User: The target is an endonuclease.

Target sequence: MRELPKDFAEEIYIQDYIIKPKYDKVFDLSPAVAHKLIDAGVNTGTGRSSRWFQESLNGLNRGGKDYANIVVDGSVGSGTLNAYAKLQQVRGKVLACQMVIKIVDAKQANHYLSLTNLKEFTPGWISHRIGNVPISKCEDEK

Starting nanobody, numbered sequentially: QVQLVESGGGLVQAGGSLRLSCAASGSKSIILRRGWYRQAPGKQRELVAAINVFGRENYADSVKGRFTLSRDNAKNTVYLQMNSLKPEDTAVYYCNVYSRTRYWGQGTQVTVSS

Folding the sequences together gives this model.
Amino acid sequence: MRELPKDFAEEIYIQDYIIKPKYDKVFDLSPAVAHKLIDAGVNTGTGRSSRWFQESLNGLNRGGKDYANIVVDGSVGSGTLNAYAKLQQVRGKVLACQMVIKIVDAKQANHYLSLTNLKEFTPGWISHRIGNVPISKCEDEK
Amino acid sequence: QVQLVESGGGLVQAGGSLRLSCAASGSKSIILRRGWYRQAPGKQRELVAAINVFGRENYADSVKGRFTLSRDNAKNTVYLQMNSLKPEDTAVYYCNVYSRTRYWGQGTQVTVSS
């Protein structure tokens, strides 16, 4: 019972930032997108990270021609995962990955810029959190 | 179905070094944490060193500064560099991978003689 604080804290952290938001399921489709969502979730909240993912999917479906809009509710489920899989089918895995990462980076940067009472931290956040998953990493997913 | 292949154990004199390897195969799911545990005769299995999906490393106090984890993601392999070995490091070392479930290697014996 007392081996607990390190392993238990790590288990909770993994559960909260990866398993509960279902970013392990996103990883099955794209490791690079999952990595981006996990990092954004740790930094800005998994609800916000998941909404950015869902917004990107709705923004990339050509007005519903490629696949229907999904609900942007901050909760990754089968609808969100199916939409990303369909984006992969239409655009290929590499381009789908790159476009989603670019959009999430943009929304994350805009989020940091909107935090007017924390301006002294913005350079650090932009420097370390935007582009932290380079789009070239998507090329491993062909 | 994840298979773990451990290597690098053996007999070494105190002060020496060994490098353990653990290659994982068969897994396409995210690896959430991976690392090494050890079990000496008559003792419970204990964490030696682990690295999680975020890149954060955790070491047992008894090995800090002497043991170093590293990984090669292209080979899906984790390494444990063990320097300045002591007789108390003698144990069976087990590779562990946490994905959706926990996978264990069969263990590799490390014996450190005086």

All structures and binding outcomes here are computed rather than measured.

In the first round, would the binder substitutions L32N and F54Y help or hurt the interaction?

Advisor: Hurt badly, the predictions say. In the baseline, CDR1's L32 rests against target I14, I18 and I19, and CDR2's F54 against target Y13, I18 and I38. The variant has no reliable pose. Added polarity probably suits these greasy surfaces poorly, though neither substitution is isolated.

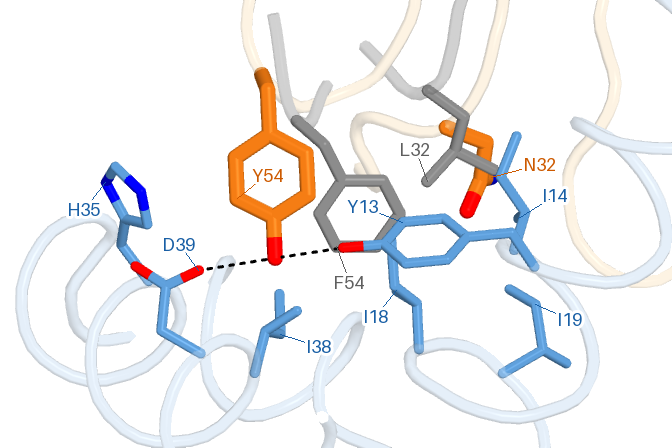
L32N and F54Y near target Y13, I14, I18, I19 and I38, with old side chains gray, new ones orange and target residues blue. Here and below, any dashes link polar atoms that lie close in one sampled model; the text follows the consensus of the predictions, so the two can differ.

User: Is the variant with E57I, S99Q and R102K better, worse or the same as the baseline?

Advisor: Better, as modelled, so it becomes the baseline. Binder positions 57 in CDR2 and 99 in CDR3 have no lasting target contact before or after. K102 in CDR3 lacks the arginine's salt bridge to target E11, and binder F54 leaves target I38. The contacts don't explain the gain.

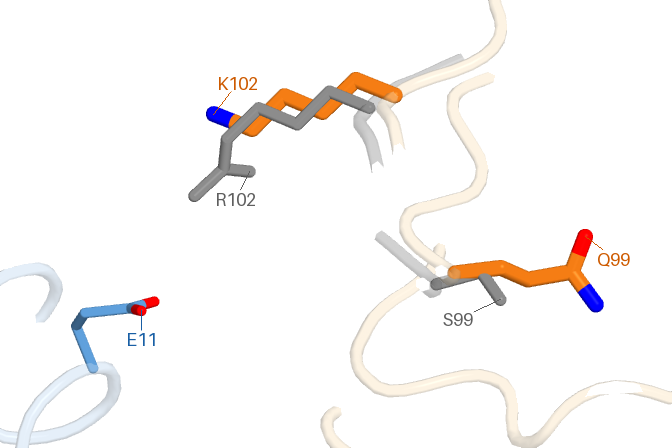
R102K and S99Q, with target E11.

User: Assess whether R34M with Q99S is likely to gain or lose affinity.

Advisor: Likely to lose affinity, so the baseline stays. Neither binder position 34 in CDR1 nor 99 touches the target steadily in either version, leaving the cause unclear.

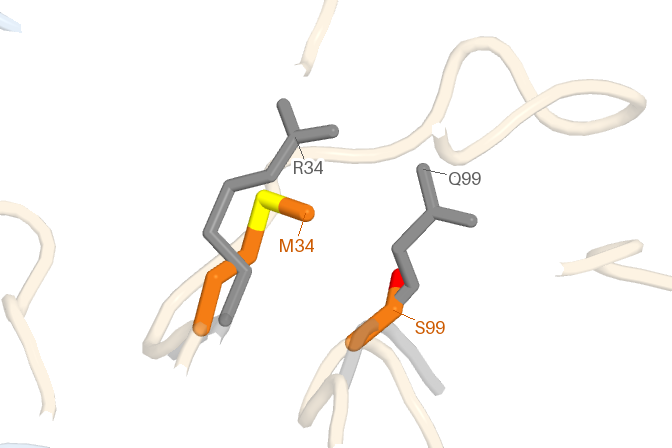
R34M and Q99S, with no target residue close enough to draw.

User: Will the target be bound less tightly after V53P, F54Y and Y98F?

Advisor: Yes, less tightly, by prediction. The pose shifts: CDR2 position 53 moves from target I18 to F27, and 54 from target Y13 and I18 to F27 and H35. In CDR3, Y98 only grazes target E11, whereas F98 lies against E11, I14 and I19. Binder N52 loses its hydrogen bond to target E10, a possible cost of the rearrangement.

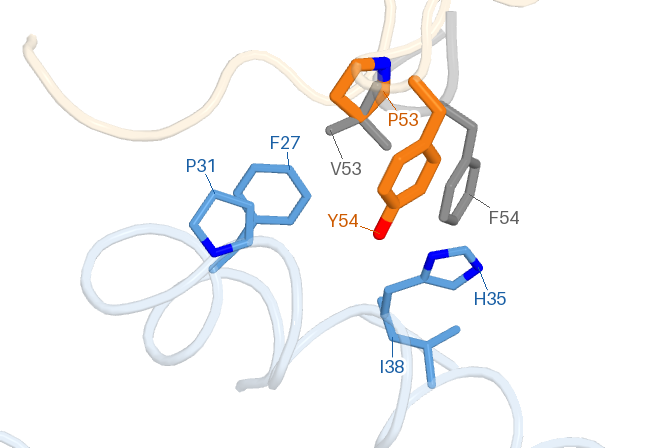
V53P and F54Y near target F27, P31, H35 and I38, with the old binder laid onto the new pose.

User: Would F54I and Y59D help or hurt?

Advisor: Hurt, according to the predictions. Binder I54 keeps target Y13 but trades I18 for I38, and binder V53 also loses I18. CDR2 position 59, previously without steady contact, gains a backbone hydrogen bond with target K6. That may not offset the lost hydrophobic packing.

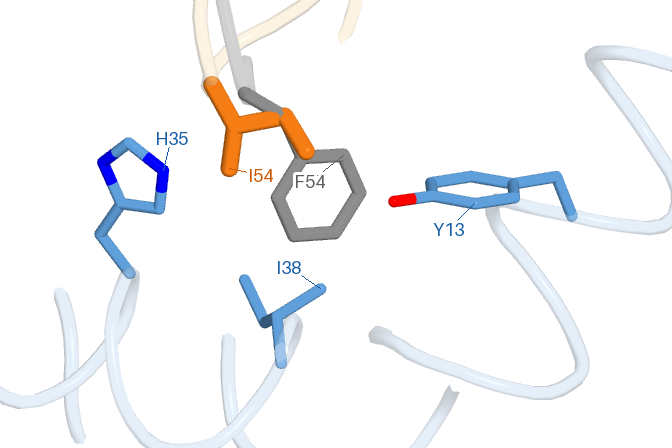
F54I near target Y13, H35 and I38, with the old binder laid onto the new pose.

User: Is R34M with I57E better, worse or the same?

Advisor: Predicted to be better, and both carry forward. Neither position contacts the target steadily, but the pose shifts. Binder I30 gains a backbone hydrogen bond with target D28, L32 reaches target D24, and R33 meets target I14, while binder V53 and F54 leave I18. The benefit may come indirectly, through CDR1's placement. R34M also appears in a losing round, so its own effect is uncertain.

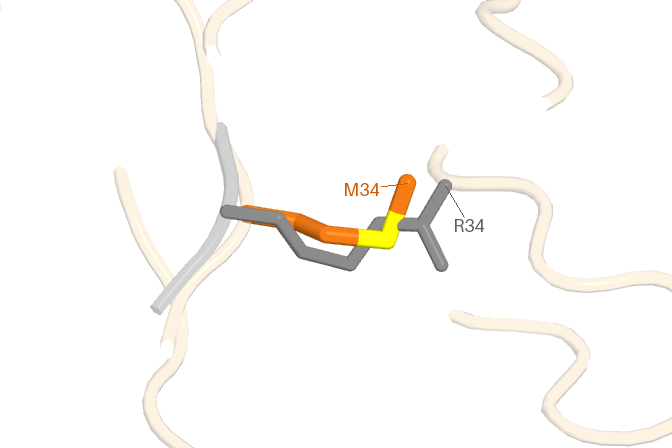
R34M, with the old binder laid onto the new pose and no target residue close enough to draw.

User: Assess whether R33Y is likely to gain or lose affinity.

Advisor: Likely to lose affinity. In CDR1, R33 lies along target E10 and I14 and forms a salt bridge with E10. Tyrosine instead leans on target F8, and the pose shifts, undoing the bond between binder I30 and target D28. This lone substitution suggests that a long, positive side chain suits the acidic patch better than a neutral ring.

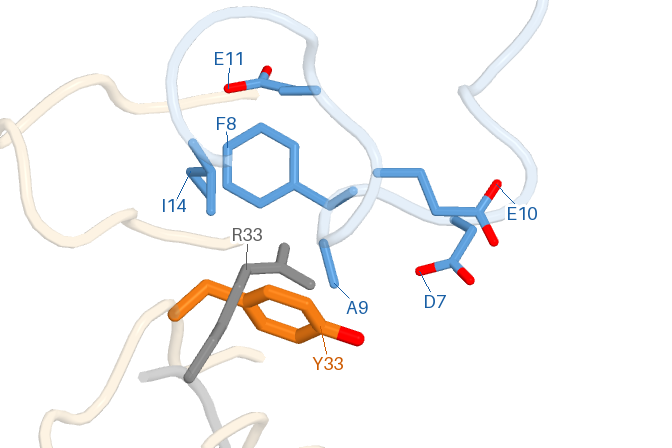
R33Y near target D7, F8, E10, E11 and I14.

User: Will the target be bound less tightly after L32V and F54Y?

Advisor: Yes, far less tightly in the modelling, with no dependable pose. Baseline L32 spans target I14, I18, I19 and D24, while F54 sits against target F27, H35 and I38. Valine may be too short for that span, but tyrosine's added hydroxyl could also be responsible.

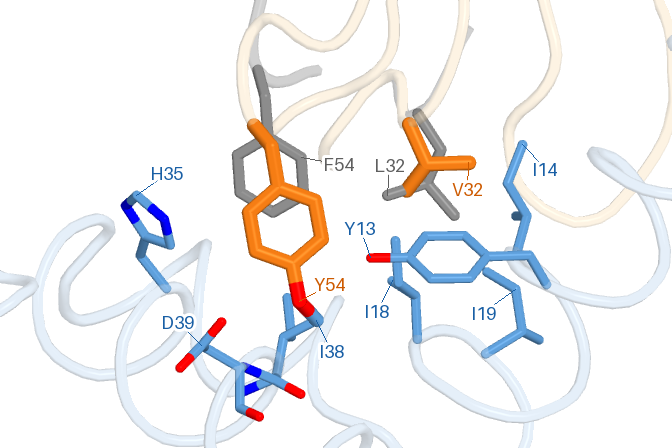
L32V and F54Y near target I14, I18, I19, H35 and I38.

User: Would L32G and N52Y help or hurt?

Advisor: They are predicted to hurt severely. Binder G32 merely brushes target I14, while Y52 in CDR2 keeps the hydrogen bond to target E10 and adds packing there. The pose moves, and binder I30 loses target D24, F27 and D28. Removing leucine's side chain plausibly unseats CDR1.

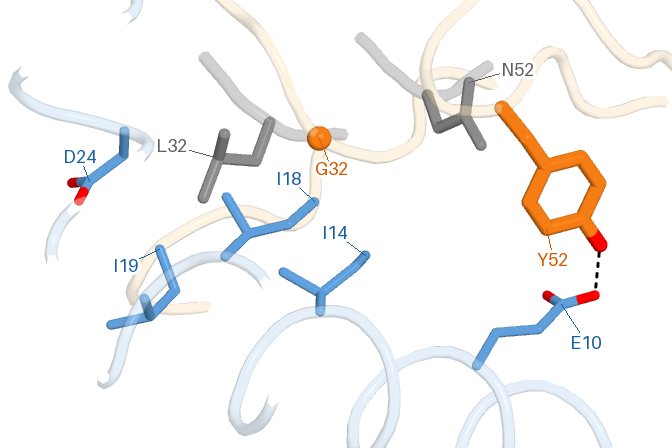
L32G and N52Y near target E10, I14, I18, I19 and D24.

User: Is I30V with E57I better, worse or the same?

Advisor: Better, by prediction, making this the new baseline. The smaller V30 in CDR1 stops packing against target D28 but keeps the backbone hydrogen bond to it and still touches target D24 and F27. Binder position 57 again has no steady contact. No new interaction explains the gain.

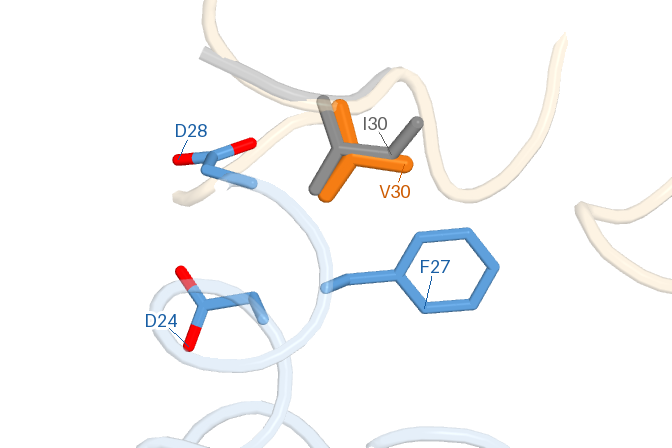
I30V near target D24, F27 and D28.

User: Assess whether S29H, N52P and R100H are likely to gain or lose affinity.

Advisor: Likely to lose a great deal. CDR1 position 29 goes from grazing target D28 to hydrogen bonding with it, but binder P52 loses the hydrogen bond to target E10. In CDR3, R100 forms a salt bridge with target D24, despite the like charge of nearby K25, whereas H100 just skims target I19. Proline has no donor and histidine is mostly neutral, so both losses probably contribute.

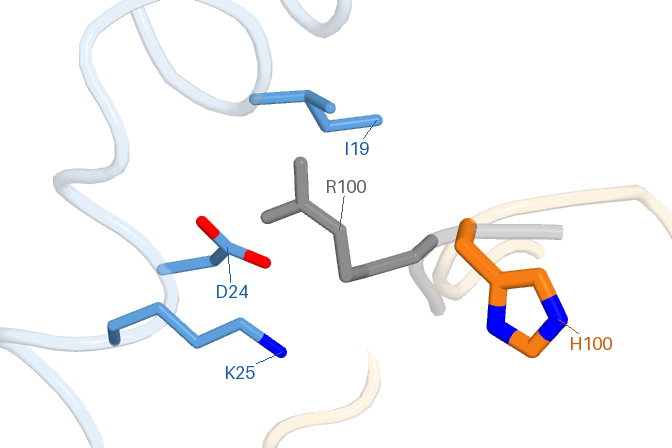
R100H near target I19, D24 and K25.

User: Will the target be bound less tightly after L32Y and F54L?

Advisor: Yes, much less tightly, as computed. Binder Y32 keeps leucine's partners and adds a hydrogen bond to target D24, and L54 retains target H35 and I38. Yet the pose shifts: binder V30 loses target D24 and D28, and R33 loses its salt bridge to target E10. Tyrosine's bulk may displace its CDR1 neighbors.

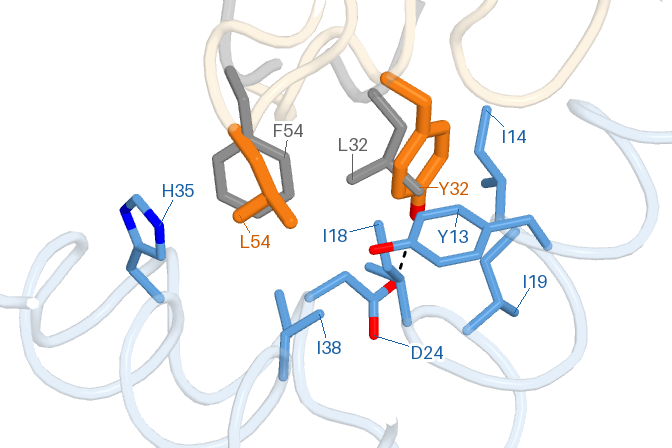
L32Y and F54L near target I14, I18, I19, D24, H35 and I38.

User: Would L32A and R33L help or hurt?

Advisor: The predictions say they hurt greatly. Binder A32 retains only target I14. L33 nestles against target F8, E10, E11 and I14 but cannot form arginine's salt bridge. New polar contacts elsewhere, including binder R56 with target E10, apparently cannot replace the lost packing and charge.

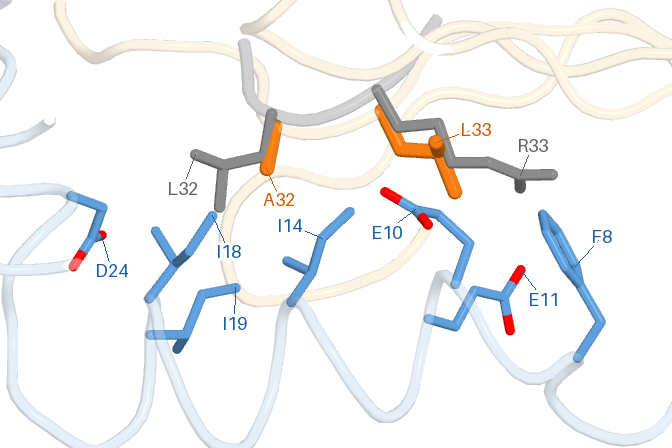
L32A and R33L near target F8, E10, E11, I14, I18 and I19.

User: Is S29Y with F54D better, worse or the same?

Advisor: Far worse, as modelled. Binder Y29, like serine, hardly reaches target D28. Binder D54 keeps target I38, replaces packing against target H35 with a backbone hydrogen bond, and bonds to target Y13. Meanwhile, binder L32 loses target I18, and R100 stops packing against target D24. A charge beside this largely hydrophobic patch may be costly.

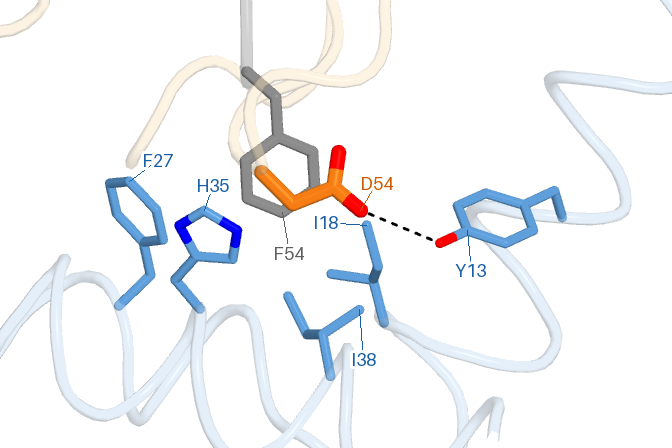
F54D near target Y13, I18, F27, H35 and I38.

User: Assess whether V30Y with R33N is likely to gain or lose affinity.

Advisor: Likely to lose affinity heavily, with no trustworthy pose. Baseline V30 fits against target D24 and F27, where tyrosine may be too large. Asparagine lacks the reach and charge that binder R33 brings to target E10. Either could be responsible.

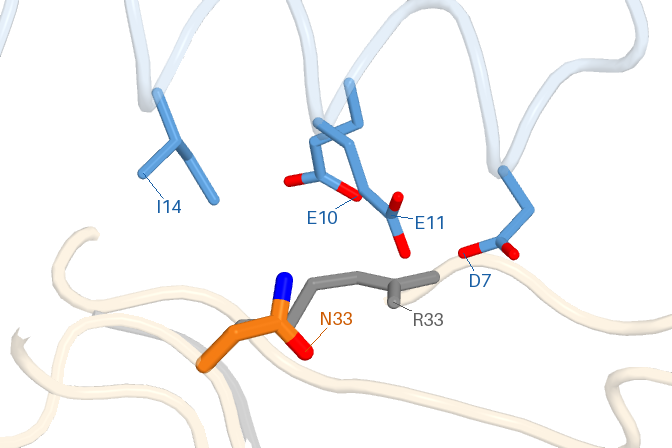
R33N near target D7, E10, E11 and I14, with the variant laid onto the earlier design's pose.

User: Will the target be bound less tightly after F54H?

Advisor: No, about equally tightly by prediction, so the baseline keeps F54. Phenylalanine rests on target H35 and I38; histidine rests on Y13 and I38 and hydrogen bonds to Y13 and H35. Binder R33 and N58 lose their polar links to target E10, so gains and losses may cancel.

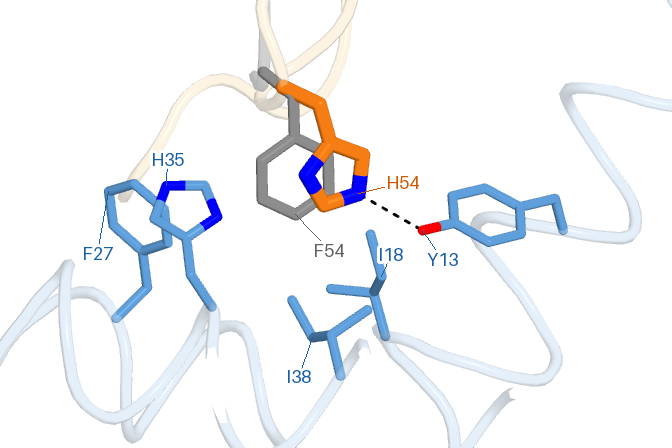
F54H near target Y13, I18, F27, H35 and I38.

User: Would Y98L help or hurt?

Advisor: Help, the predictions say, and it is kept. In CDR3, Y98 lies against target E11, I14 and I19. Leucine touches only I14, while binder R100 now settles against I19. The smaller side chain may leave the loop room to fit better.

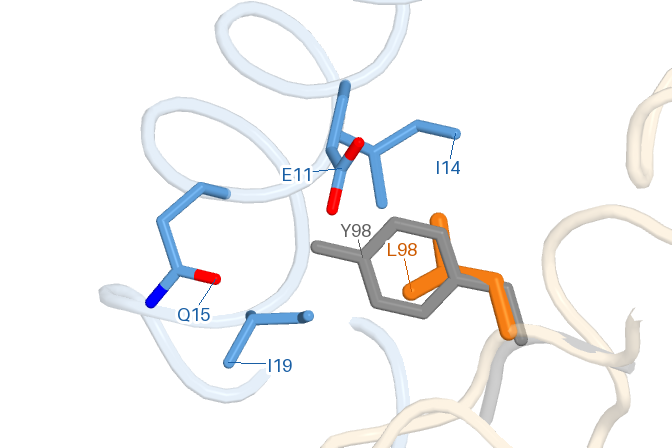
Y98L near target E11, I14, Q15 and I19.

User: Which design is best overall, and what does this target want?

Advisor: The best carries I30V, R34M, E57I, Y98L, S99Q and R102K. It is predicted to bind far better than the start, with a confidently modelled interface.

Final sequence: QVQLVESGGGLVQAGGSLRLSCAASGSKSVILRMGWYRQAPGKQRELVAAINVFGRINYADSVKGRFTLSRDNAKNTVYLQMNSLKPEDTAVYYCNVLQRTKYWGQGTQVTVSS

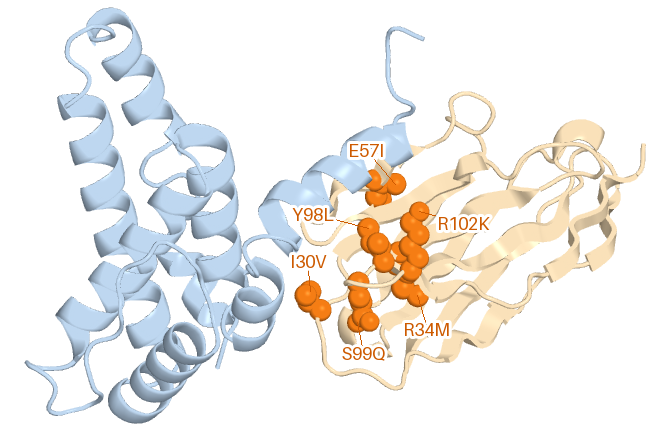
The whole final complex, with the target pale blue, the binder pale orange and side chains that differ from the start as orange spheres.

The predictions favor a hydrophobic center bordered by positive charges. Binder L32 covers target I14, I18 and I19, with L98 joining it at I14. Compact V30 meets target D24 and F27 and bonds through its backbone to D28. Position 54 appears to suit a phenylalanine or histidine ring beside target H35 and I38.

Around that center, binder R33 pairs with target E10 and E11, K102 with E11, and R100 with D24, while binder N52 hydrogen bonds to E10. In the framework, Y37 bonds to target D7 and D61 pairs with target K6.

The predictions argue against removing the charge at binder position 33. Smaller, larger or polar replacements for L32, and tyrosine or aspartate at 54, also look best avoided, although they appear only alongside other substitutions. Extra hydrogen bonds do not reliably compensate for disturbed packing.